# A nanobody against the helices of FliT

Our starting design was a nanobody of 125 residues, modelled with all three CDR loops against a helical surface of its target, the bacterial flagellar protein FliT. Every structure and binding outcome here was predicted by computer, and none was measured.

The target: MHSTDNFTEQLKQLSDLDHIIKSELSASDINTEEITELVDKREQLLQRLLCTIDELPQLSQTEQWQQAIKETQNVVLLMQSKTTLIGQTLYKYRHGNKSVQQYKKFL

The starting nanobody: EVQLVESGGGVVQPGGSLRLSCAASGFSIELAILYWYRQAAGIERELIAYIVNDENTHYVDSVKGRFTISRDNSENTMYLQMNSLRAEDTGLYYCARISFFHVFRKLLRGTPDHWGQGTLVTVSS

Modelled complex:
């Protein structure tokens, strides 16, 4: 199931999934469990794309693949900023080192 | 297998410079967040910098303006350029990573999933 047609289709699916993830991360009340499920689907799809690249290494040089790497990095940065914001909110409502340690365990 | 190998540590006078390298194997550095940590004697490891890509880097205040994190994707290697070194910069320097495949869960749980062995930097007065 690894062909150039599947590669392009899977890149489109990755892009569609990224739009959903970004939308969910923009909500005022982020559902961490839903984001985790979406990220799991994204990981599976990325692993399939990497399998295809192992078979056809020249696909790693395509503009479409390079853009997908960039989009992956942007989604990671957005997740990282949202995780930090959640931790900062918990810290502001707590006093003392115990509250900070509970935040670190959550992360 | 994932490996991270640091090099470039050594002894330097205050105000001097060093360039650390972290050679990665078993994964593409383009699909991970890469970190530099340091550990001075008697202190827990501290994060000092990380890089997601050339446009997205982060530094703690104590090294900002003096240290520069970078990478070379073609050599699968990360670097730390350390300038204006001070005695408090002495310590064991580690590179580390979190793979993008598990990044959300690891960010929620807190720590890098792979570490190098470290390279010693000594700033002697």
């Amino acid at each position: 199931m690894h062909s150039t047609d599947n590669f392009t289709e899977q890149l489109k699916q990755l892009s569609d999934l990224d739009h959903i993830i970004k939308s969910e991360l923009s909500a005022s009340d982020i559902n961490t469990e839903e984001i985790t499920e979406l990220v799991d689907k994204r990981e599976q799809l990325l692993q399939r794309l990497l399998c295809t690249i192992d078979e056809l290494p020249q696909l790693s040089q395509t503009e479409q693949w390079q853009q997908a790497i960039k989009e992956t990095q942007n989604v990671v940065l957005l997740m990282q900023s949202k995780t930090t914001l959640i931790g900062q909110t918990l810290y502001k409502y707590r006093h003392g080192n115990k509250s900070v340690q509970q935040y670190k365990k959550f992360l | 297998e994932v490996q991270l190998v640091e090099s470039g540590g050594g002894v330097v006078q205050p105000g001097g410079s060093l360039r650390l390298s972290c050679a990665a194997s078993g994964f593409s550095i383009e699909l991970a967040i890469l970190y530099w940590y340091r550990q001075a004697a008697g202190i827990e490891r501290e994060l000092i910098a990380y890089i997601v890509n050339d446009e997205n880097t982060h530094y703690v205040d104590s090294v900002k303006g003096r240290f520069t994190i970078s990478r070379d994707n073609s050599e699968n290697t990360m670097y730390l350029q350390m300038n204006s070194l001070r005695a408090e910069d002495t310590g064991l320097y580690y590179c580390a990573r979190i793979s993008f495949f598990h990044v959300f869960r690891k960010l929620l749980r807190g720590t890098p999933d792979h570490w190098g062995q470290g390279t010693l930097v000594t700033v002697s007065s």

Numbering runs sequentially along each chain, with no antibody scheme. From CDR1, Glu30 and Leu31 reached target Ile69 and Leu50, respectively, while CDR2 met target Gln73 and Leu77. CDR3 laid Phe100, Phe101, Val103 and Phe104 across two helical stretches of the target, around Val39 and Val76.

## CDR2 and the aromatic stretch of CDR3

We began with asparagine 56 to methionine, in CDR2, where the asparagine rested against target Leu77. The predicted interaction with the target suffered, and the starting design remained the parent sequence, the one on which the next substitution was made. The variant could not be placed reliably, so no contacts explained why a greasier side chain failed to help beside a leucine.

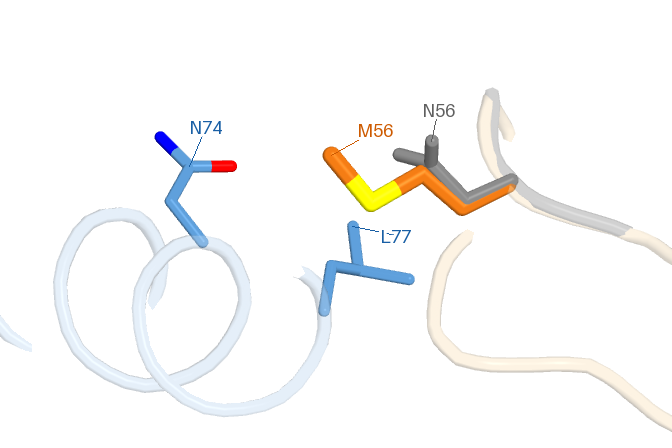
Asparagine 56 to methionine, laid onto the earlier pose near target Asn74 and Leu77, with the old side chain gray, the new one orange and target residues blue. The close-ups each come from a single predicted structure, whose polar contacts are dashed; the text goes by what most predictions agree on, which may be fewer bonds.

The next step combined asparagine 53 to glutamine, phenylalanine 100 to tyrosine and histidine 102 to lysine. Asn53 hydrogen-bonded to target Gln73, Phe100 lay over target Thr72, Gln73 and Val76, and His102 had no steady partner. The variant was predicted to bind worse and was set aside. Its position was uncertain. A longer amide or an added hydroxyl may have crowded target Gln73, but the effects could not be separated.

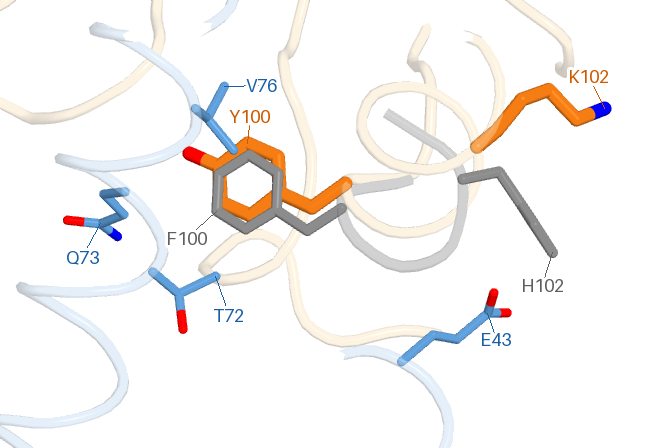
Phenylalanine 100 to tyrosine and histidine 102 to lysine, with target Glu43, Thr72, Gln73 and Val76.

Then came histidine 102 to asparagine, phenylalanine 104 to leucine and threonine 111 to glutamine, all in CDR3. Only Phe104 had steady contacts, with target Ile35, Thr36, Val39 and Met79. Together these substitutions shifted predicted binding very favorably, and all were carried forward.

The nanobody moved, with Leu104 settling among target Val39, Val75, Val76 and Met79. Binder Phe101 traded target Leu46 and Gln47 for Val39, and binder Arg105 reached target Asp40. Perhaps leucine fitted between the helices more easily than a ring, though this step alone could not assign the credit.

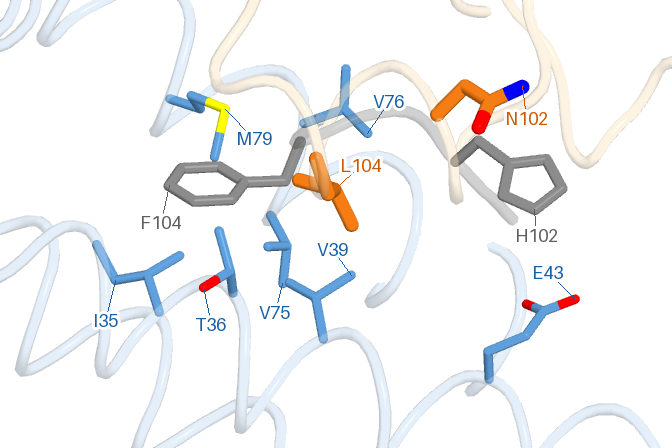
Phenylalanine 104 to leucine and histidine 102 to asparagine, with target residues including Val39, Glu43, Val75, Val76 and Met79.

## CDR1 and the surface around target Gln73

In CDR1, we had glutamate 30 to phenylalanine. The glutamate leaned on target Ile69, and its backbone hydrogen-bonded to target Gln73. The modelled interaction suffered badly, so the parent sequence stood. No dependable pose emerged, and we could only suspect that the ring was too bulky for this site.

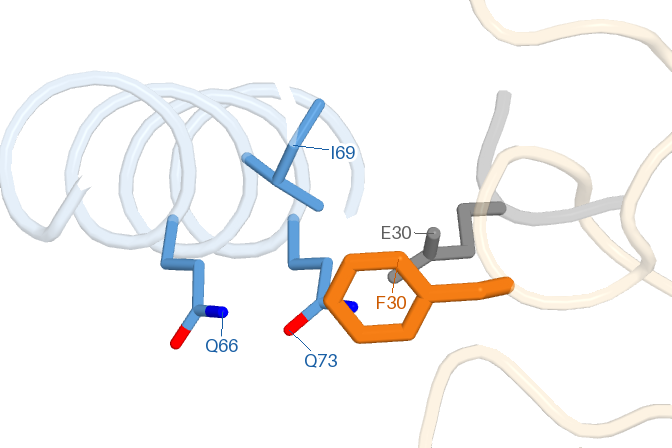
Glutamate 30 to phenylalanine, with target Gln66, Ile69 and Gln73.

The following step spanned all three loops: leucine 31 to lysine, tyrosine 50 to phenylalanine and leucine 108 to valine. Leu31 now only grazed target Leu46, Ile69 and Thr72, binder Tyr50 brushed target Gln80, and binder Leu108 sat against target Met79 and Gln80. The variant was expected to bind far worse and was dropped. Its placement was unresolved. A charged lysine near mostly nonpolar neighbors was one possible cause.

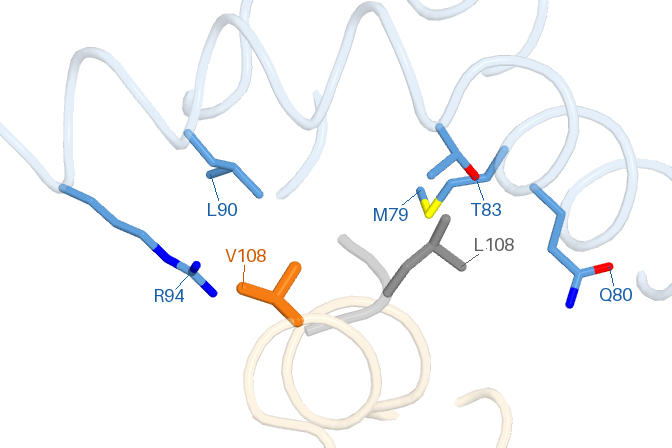
Leucine 108 to valine, laid onto the earlier pose, with target Met79, Gln80, Thr83, Leu90 and Arg94.

Next were asparagine 53 to glutamate, phenylalanine 100 to aspartate and valine 103 to tyrosine. Asn53 held its hydrogen bond to target Gln73, Phe100 covered target Thr72, Gln73 and Val76, and Val103 also touched that valine. Placed in the parent sequence, the trio shifted computed binding very unfavorably and was discarded. There was no trustworthy structure to inspect, but bringing two negative charges to an uncharged patch while removing the ring that covered it was plausibly costly.

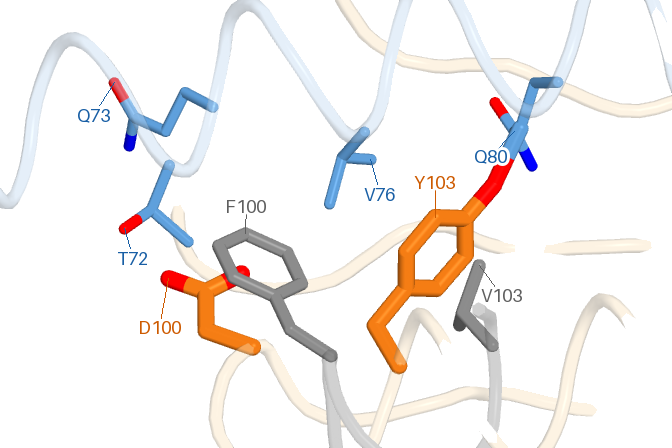
Valine 103 to tyrosine and phenylalanine 100 to aspartate, with target Thr72, Gln73, Val76 and Gln80.

We returned to CDR1 with glutamate 30 to glutamine, at the residue touching target Ile69 and bonded through its backbone to target Gln73. The predicted interaction benefited, and Gln30 joined the parent sequence. Both contacts survived, while binder Arg109 gained one with target Tyr103. The local contacts did not explain the gain. Since phenylalanine had also removed the charge, the advantage may have come from losing it while keeping a slender, polar side chain.

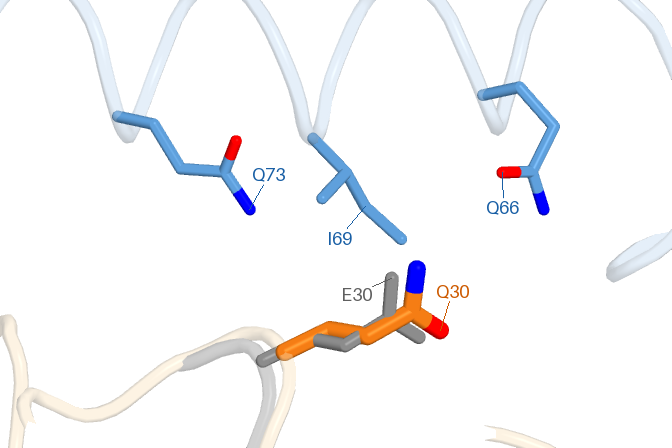
Glutamate 30 to glutamine, with target Gln66, Ile69 and Gln73.

Another step joined isoleucine 33 to alanine, valine 52 to isoleucine and glutamine 111 to serine. In the binder, Ile33 lightly touched target Val76 and Gln80, Val52 rested on target Leu77, and Gln111 skimmed target Lys104. This variant was predicted to bind far worse and was not kept.

The pose shifted. Ala33 and Ser111 had no steady partners, and Ile52 met target Gln73 as well as Leu77. Among other changes, binder Arg105 formed a salt bridge with target Glu43, but the Gln30 backbone lost its bond to target Gln73. The altered packing may have displaced CDR1.

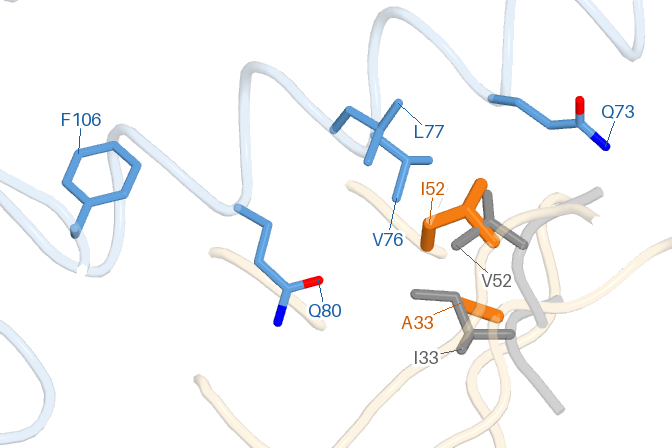
Valine 52 to isoleucine and isoleucine 33 to alanine, with target Gln73, Val76, Leu77, Gln80 and Phe106.

## Along CDR3 and across to CDR2

Lysine 106 to serine changed a CDR3 residue with no steady target contact. It shifted modelled binding favorably and entered the parent sequence. The serine had no steady partner either, yet the nanobody moved: its Tyr50 engaged target Gln80, its Val52 reached target Gln73, and its Phe101 exchanged target Val39 and Glu43 for Leu46. Binder Leu104 let go of target Val75. The effect was presumably indirect, perhaps through the shape or charge of the loop.

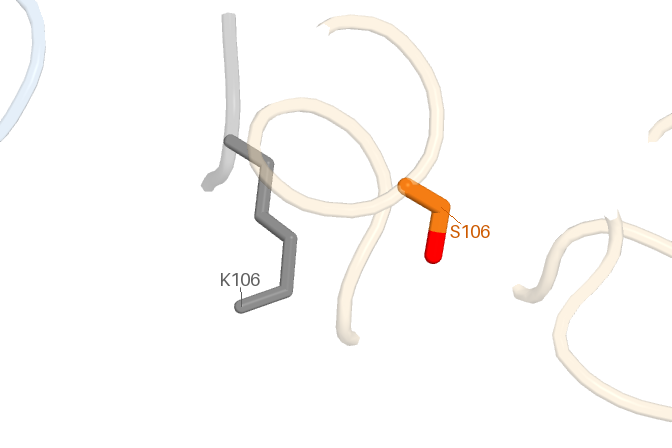
Lysine 106 to serine, with the old binder laid onto the new pose and no target residue near enough to draw.

Further along the loop came leucine 108 to valine, this time alone. In the current pose the leucine touched target Ile86. The predicted interaction was essentially unaffected, and leucine stayed. Valine met target Ile86, Gly87 and Leu90, while binder Tyr50 lost target Gln80. Apparently either aliphatic side chain could serve here, and touching more residues brought no advantage.

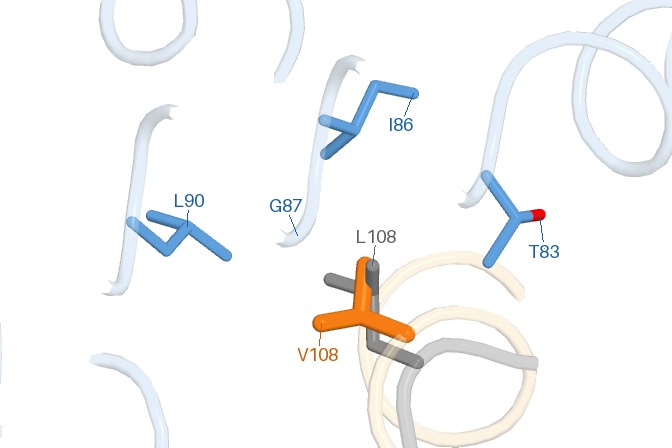
Leucine 108 to valine, with target Thr83, Ile86, Gly87 and Leu90.

We then had valine 52 to isoleucine, asparagine 56 to aspartate and phenylalanine 100 to threonine. Val52 contacted target Gln73 and Leu77, Asn56 shared that leucine, and Phe100 still covered target Thr72, Gln73 and Val76. The variant was computed to bind far worse, leaving the parent sequence unchanged. It found no convincing position. Threonine probably could not cover the surface that the ring had, though either CDR2 substitution could also have contributed.

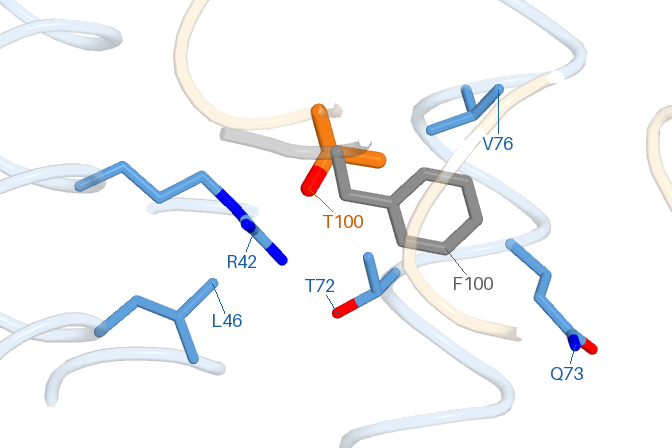
Phenylalanine 100 to threonine, with target Arg42, Leu46, Thr72, Gln73 and Val76.

## The surface from target Gln73 to Gln80

The next substitution was leucine 107 to glutamine, in CDR3, where the leucine lay against target Met79 and Gln80. It shifted predicted binding sharply for the worse and was not retained. In an altered pose, Gln107 touched target Thr32 and Met79 and hydrogen-bonded to target Thr36. Binder Tyr50 left target Gln80, and binder Phe101 slid from target Leu46 and Gln47 to Val39 and Glu43. The new bond seemingly could not repay the loss of leucine's nonpolar fit.

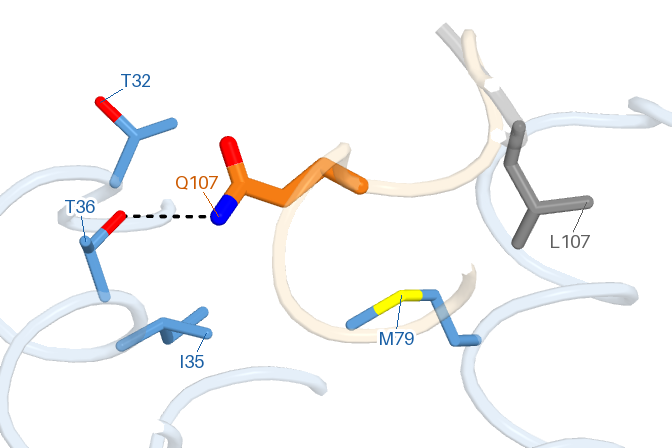
Leucine 107 to glutamine, with the old binder laid onto the new pose beside target Thr32, Ile35, Thr36 and Met79.

Leucine 104 to phenylalanine restored the original ring where the leucine touched target Val39 and Met79. The modelled interaction suffered greatly, so Leu104 stayed. The ring kept those partners and added target Thr32, Ile35, Thr36 and Thr83. However, binder Glu55 lost a salt bridge to target Lys70, and binder Leu108 lost target Ile86. Extra bulk may have strained the fit elsewhere. This isolated reversal suggested that Leu104 had contributed to the earlier gain from three CDR3 substitutions.

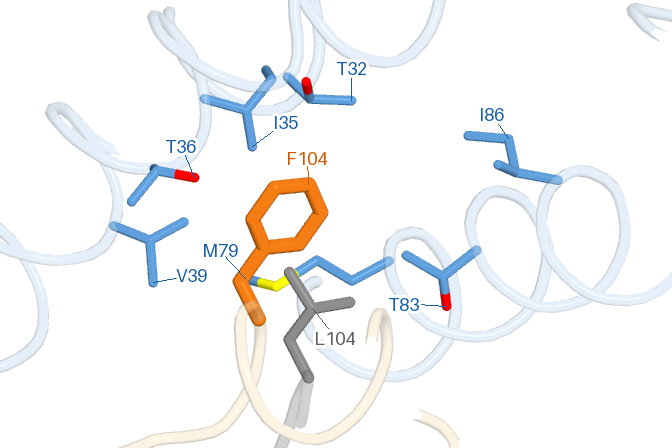
Leucine 104 to phenylalanine, with target residues including Ile35, Thr36, Val39, Met79 and Thr83.

Valine 52 to isoleucine now came by itself, at the CDR2 contact with target Gln73 and Leu77. The variant was expected to bind far worse, and valine remained. Isoleucine additionally reached target Val76, but the nanobody moved, and its Gln30 lost both target Ile69 and the backbone bond to target Gln73. That bond had also broken when Ile52 came with Ala33 and Ser111, and the same salt bridge from binder Arg105 to target Glu43 appeared. One extra carbon seemed enough to push CDR1 out of place.

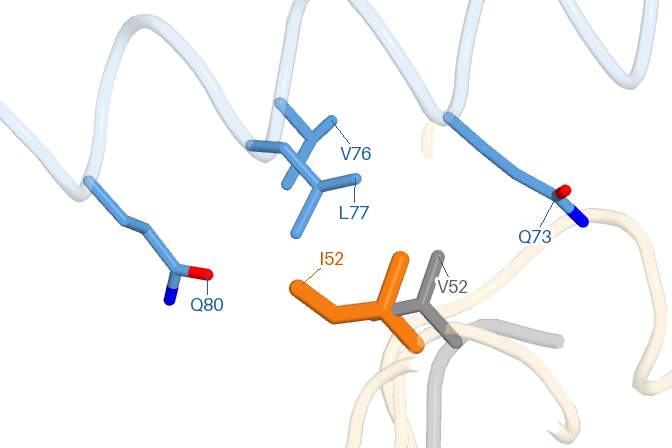
Valine 52 to isoleucine, with target Gln73, Val76, Leu77 and Gln80.

Back in CDR3, leucine 107 to valine shortened the side chain facing target Met79 and Gln80. This shifted computed binding very unfavorably, and the parent sequence stood. The pose changed, with Val107 touching target Thr32 and making a backbone hydrogen bond to target Thr83. Binder Tyr50 and Glu55 lost target Gln80 and Lys70, respectively. Taken with the glutamine result, this suggested that the position needed leucine's reach as well as its nonpolar character.

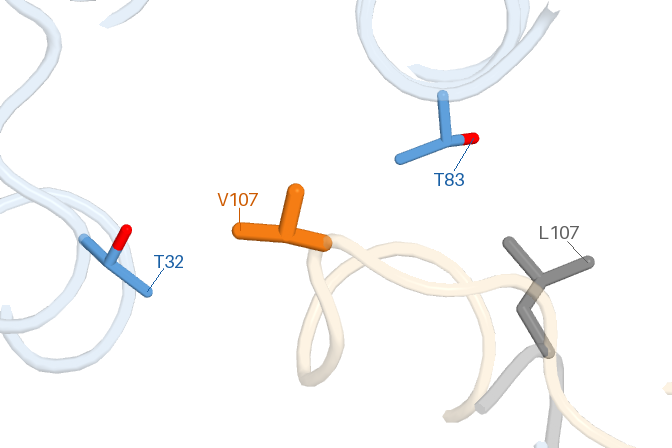
Leucine 107 to valine, with the old binder laid onto the new pose beside target Thr32 and Thr83.

Phenylalanine 100 to proline replaced the binder's ring over target Thr72, Gln73 and Val76. The predicted interaction suffered severely, and phenylalanine was kept. The complex could not be modelled with confidence. Proline both removes the broad aromatic face and constrains the backbone, and either change might have unsettled CDR3.

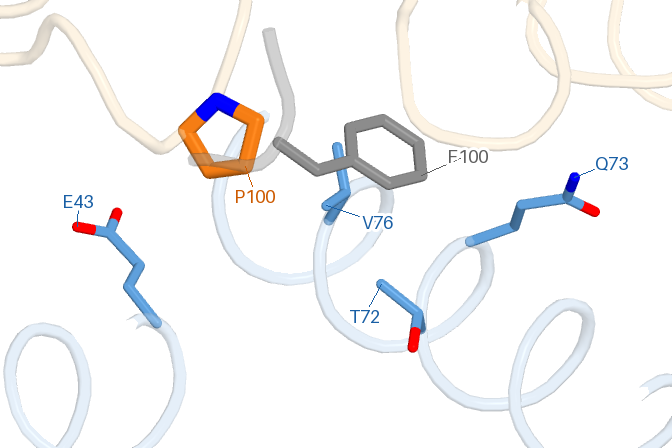
Phenylalanine 100 to proline, laid onto the earlier pose, with target Glu43, Thr72, Gln73 and Val76.

## The contacts with target Leu50, Glu43 and Ile86

A further step combined leucine 31 to aspartate, asparagine 102 to phenylalanine and leucine 108 to valine. In the binder, Leu31 rested on target Leu50, Asn102 just brushed target Glu43, and Leu108 met target Ile86. The variant was predicted to bind far worse and was set aside. No reliable pose was found. Because Val108 alone had made little difference, suspicion fell on the new charge facing a leucine, the new ring beside a glutamate, or both.

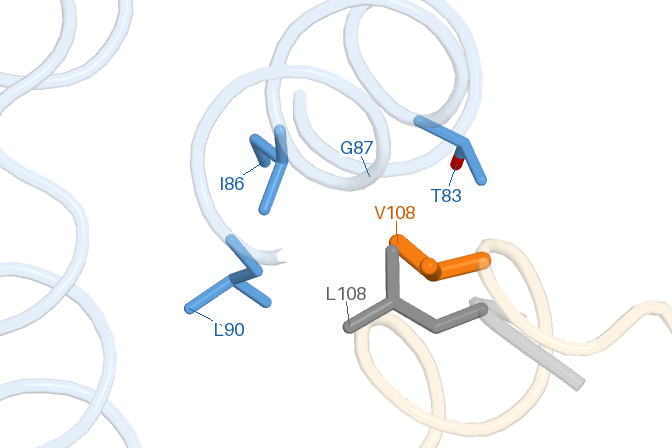
Leucine 108 to valine, laid onto the earlier pose, with target Thr83, Ile86, Gly87 and Leu90.

## The whole interface

The best design carried glutamate 30 to glutamine, histidine 102 to asparagine, phenylalanine 104 to leucine, lysine 106 to serine and threonine 111 to glutamine. It was predicted to bind far better than the start, with a confidently modelled interface.

Its sequence: EVQLVESGGGVVQPGGSLRLSCAASGFSIQLAILYWYRQAAGIERELIAYIVNDENTHYVDSVKGRFTISRDNSENTMYLQMNSLRAEDTGLYYCARISFFNVLRSLLRGQPDHWGQGTLVTVSS

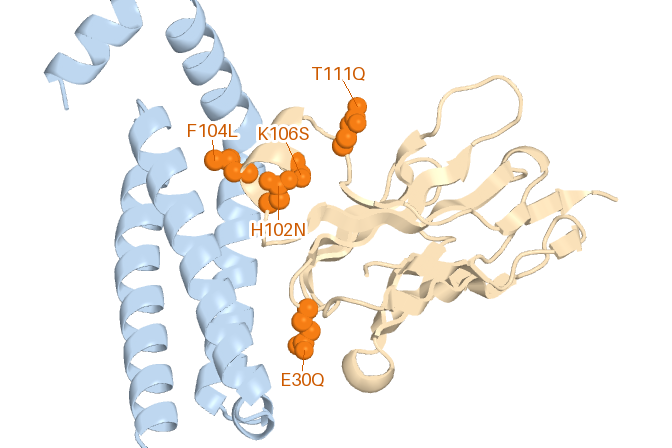
The final complex, with the target pale blue, the binder pale orange and side chains that differ from the start as orange spheres.

So what did FliT want from a binder? The predictions favored a nonpolar CDR3 surface with closely matched side-chain sizes. Binder Phe100 covered target Thr72, Gln73 and Val76, and every variant replacing it fared worse. Leucine was preferred to phenylalanine at binder position 104, against target Val39 and Met79, and to glutamine or valine at 107, against target Met79 and Gln80. Position 108 accepted leucine or valine. Binder Phe101, on target Leu46, Gln47 and Leu50, and binder Val103, on target Val76 and Met79, completed this surface, though neither was tested alone.

Around target Gln73, the predictions favored a compact valine at binder position 52 and a neutral, polar glutamine at 30, with hydrogen bonds from the Gln30 backbone and Asn53 intact. They also favored keeping binder Asn56 beside target Leu77 and, less directly, binder Leu31 on target Leu50 and the salt bridge from binder Glu55 to target Lys70. Away from the contacts, serine was preferred to lysine at binder position 106.

The things to avoid were added bulk at binder positions 30, 52 and 104 and, more tentatively, new charges facing nonpolar patches. Several variants gained a local contact while giving up established ones elsewhere, so the predictions favored side chains that let all three loops stay seated together.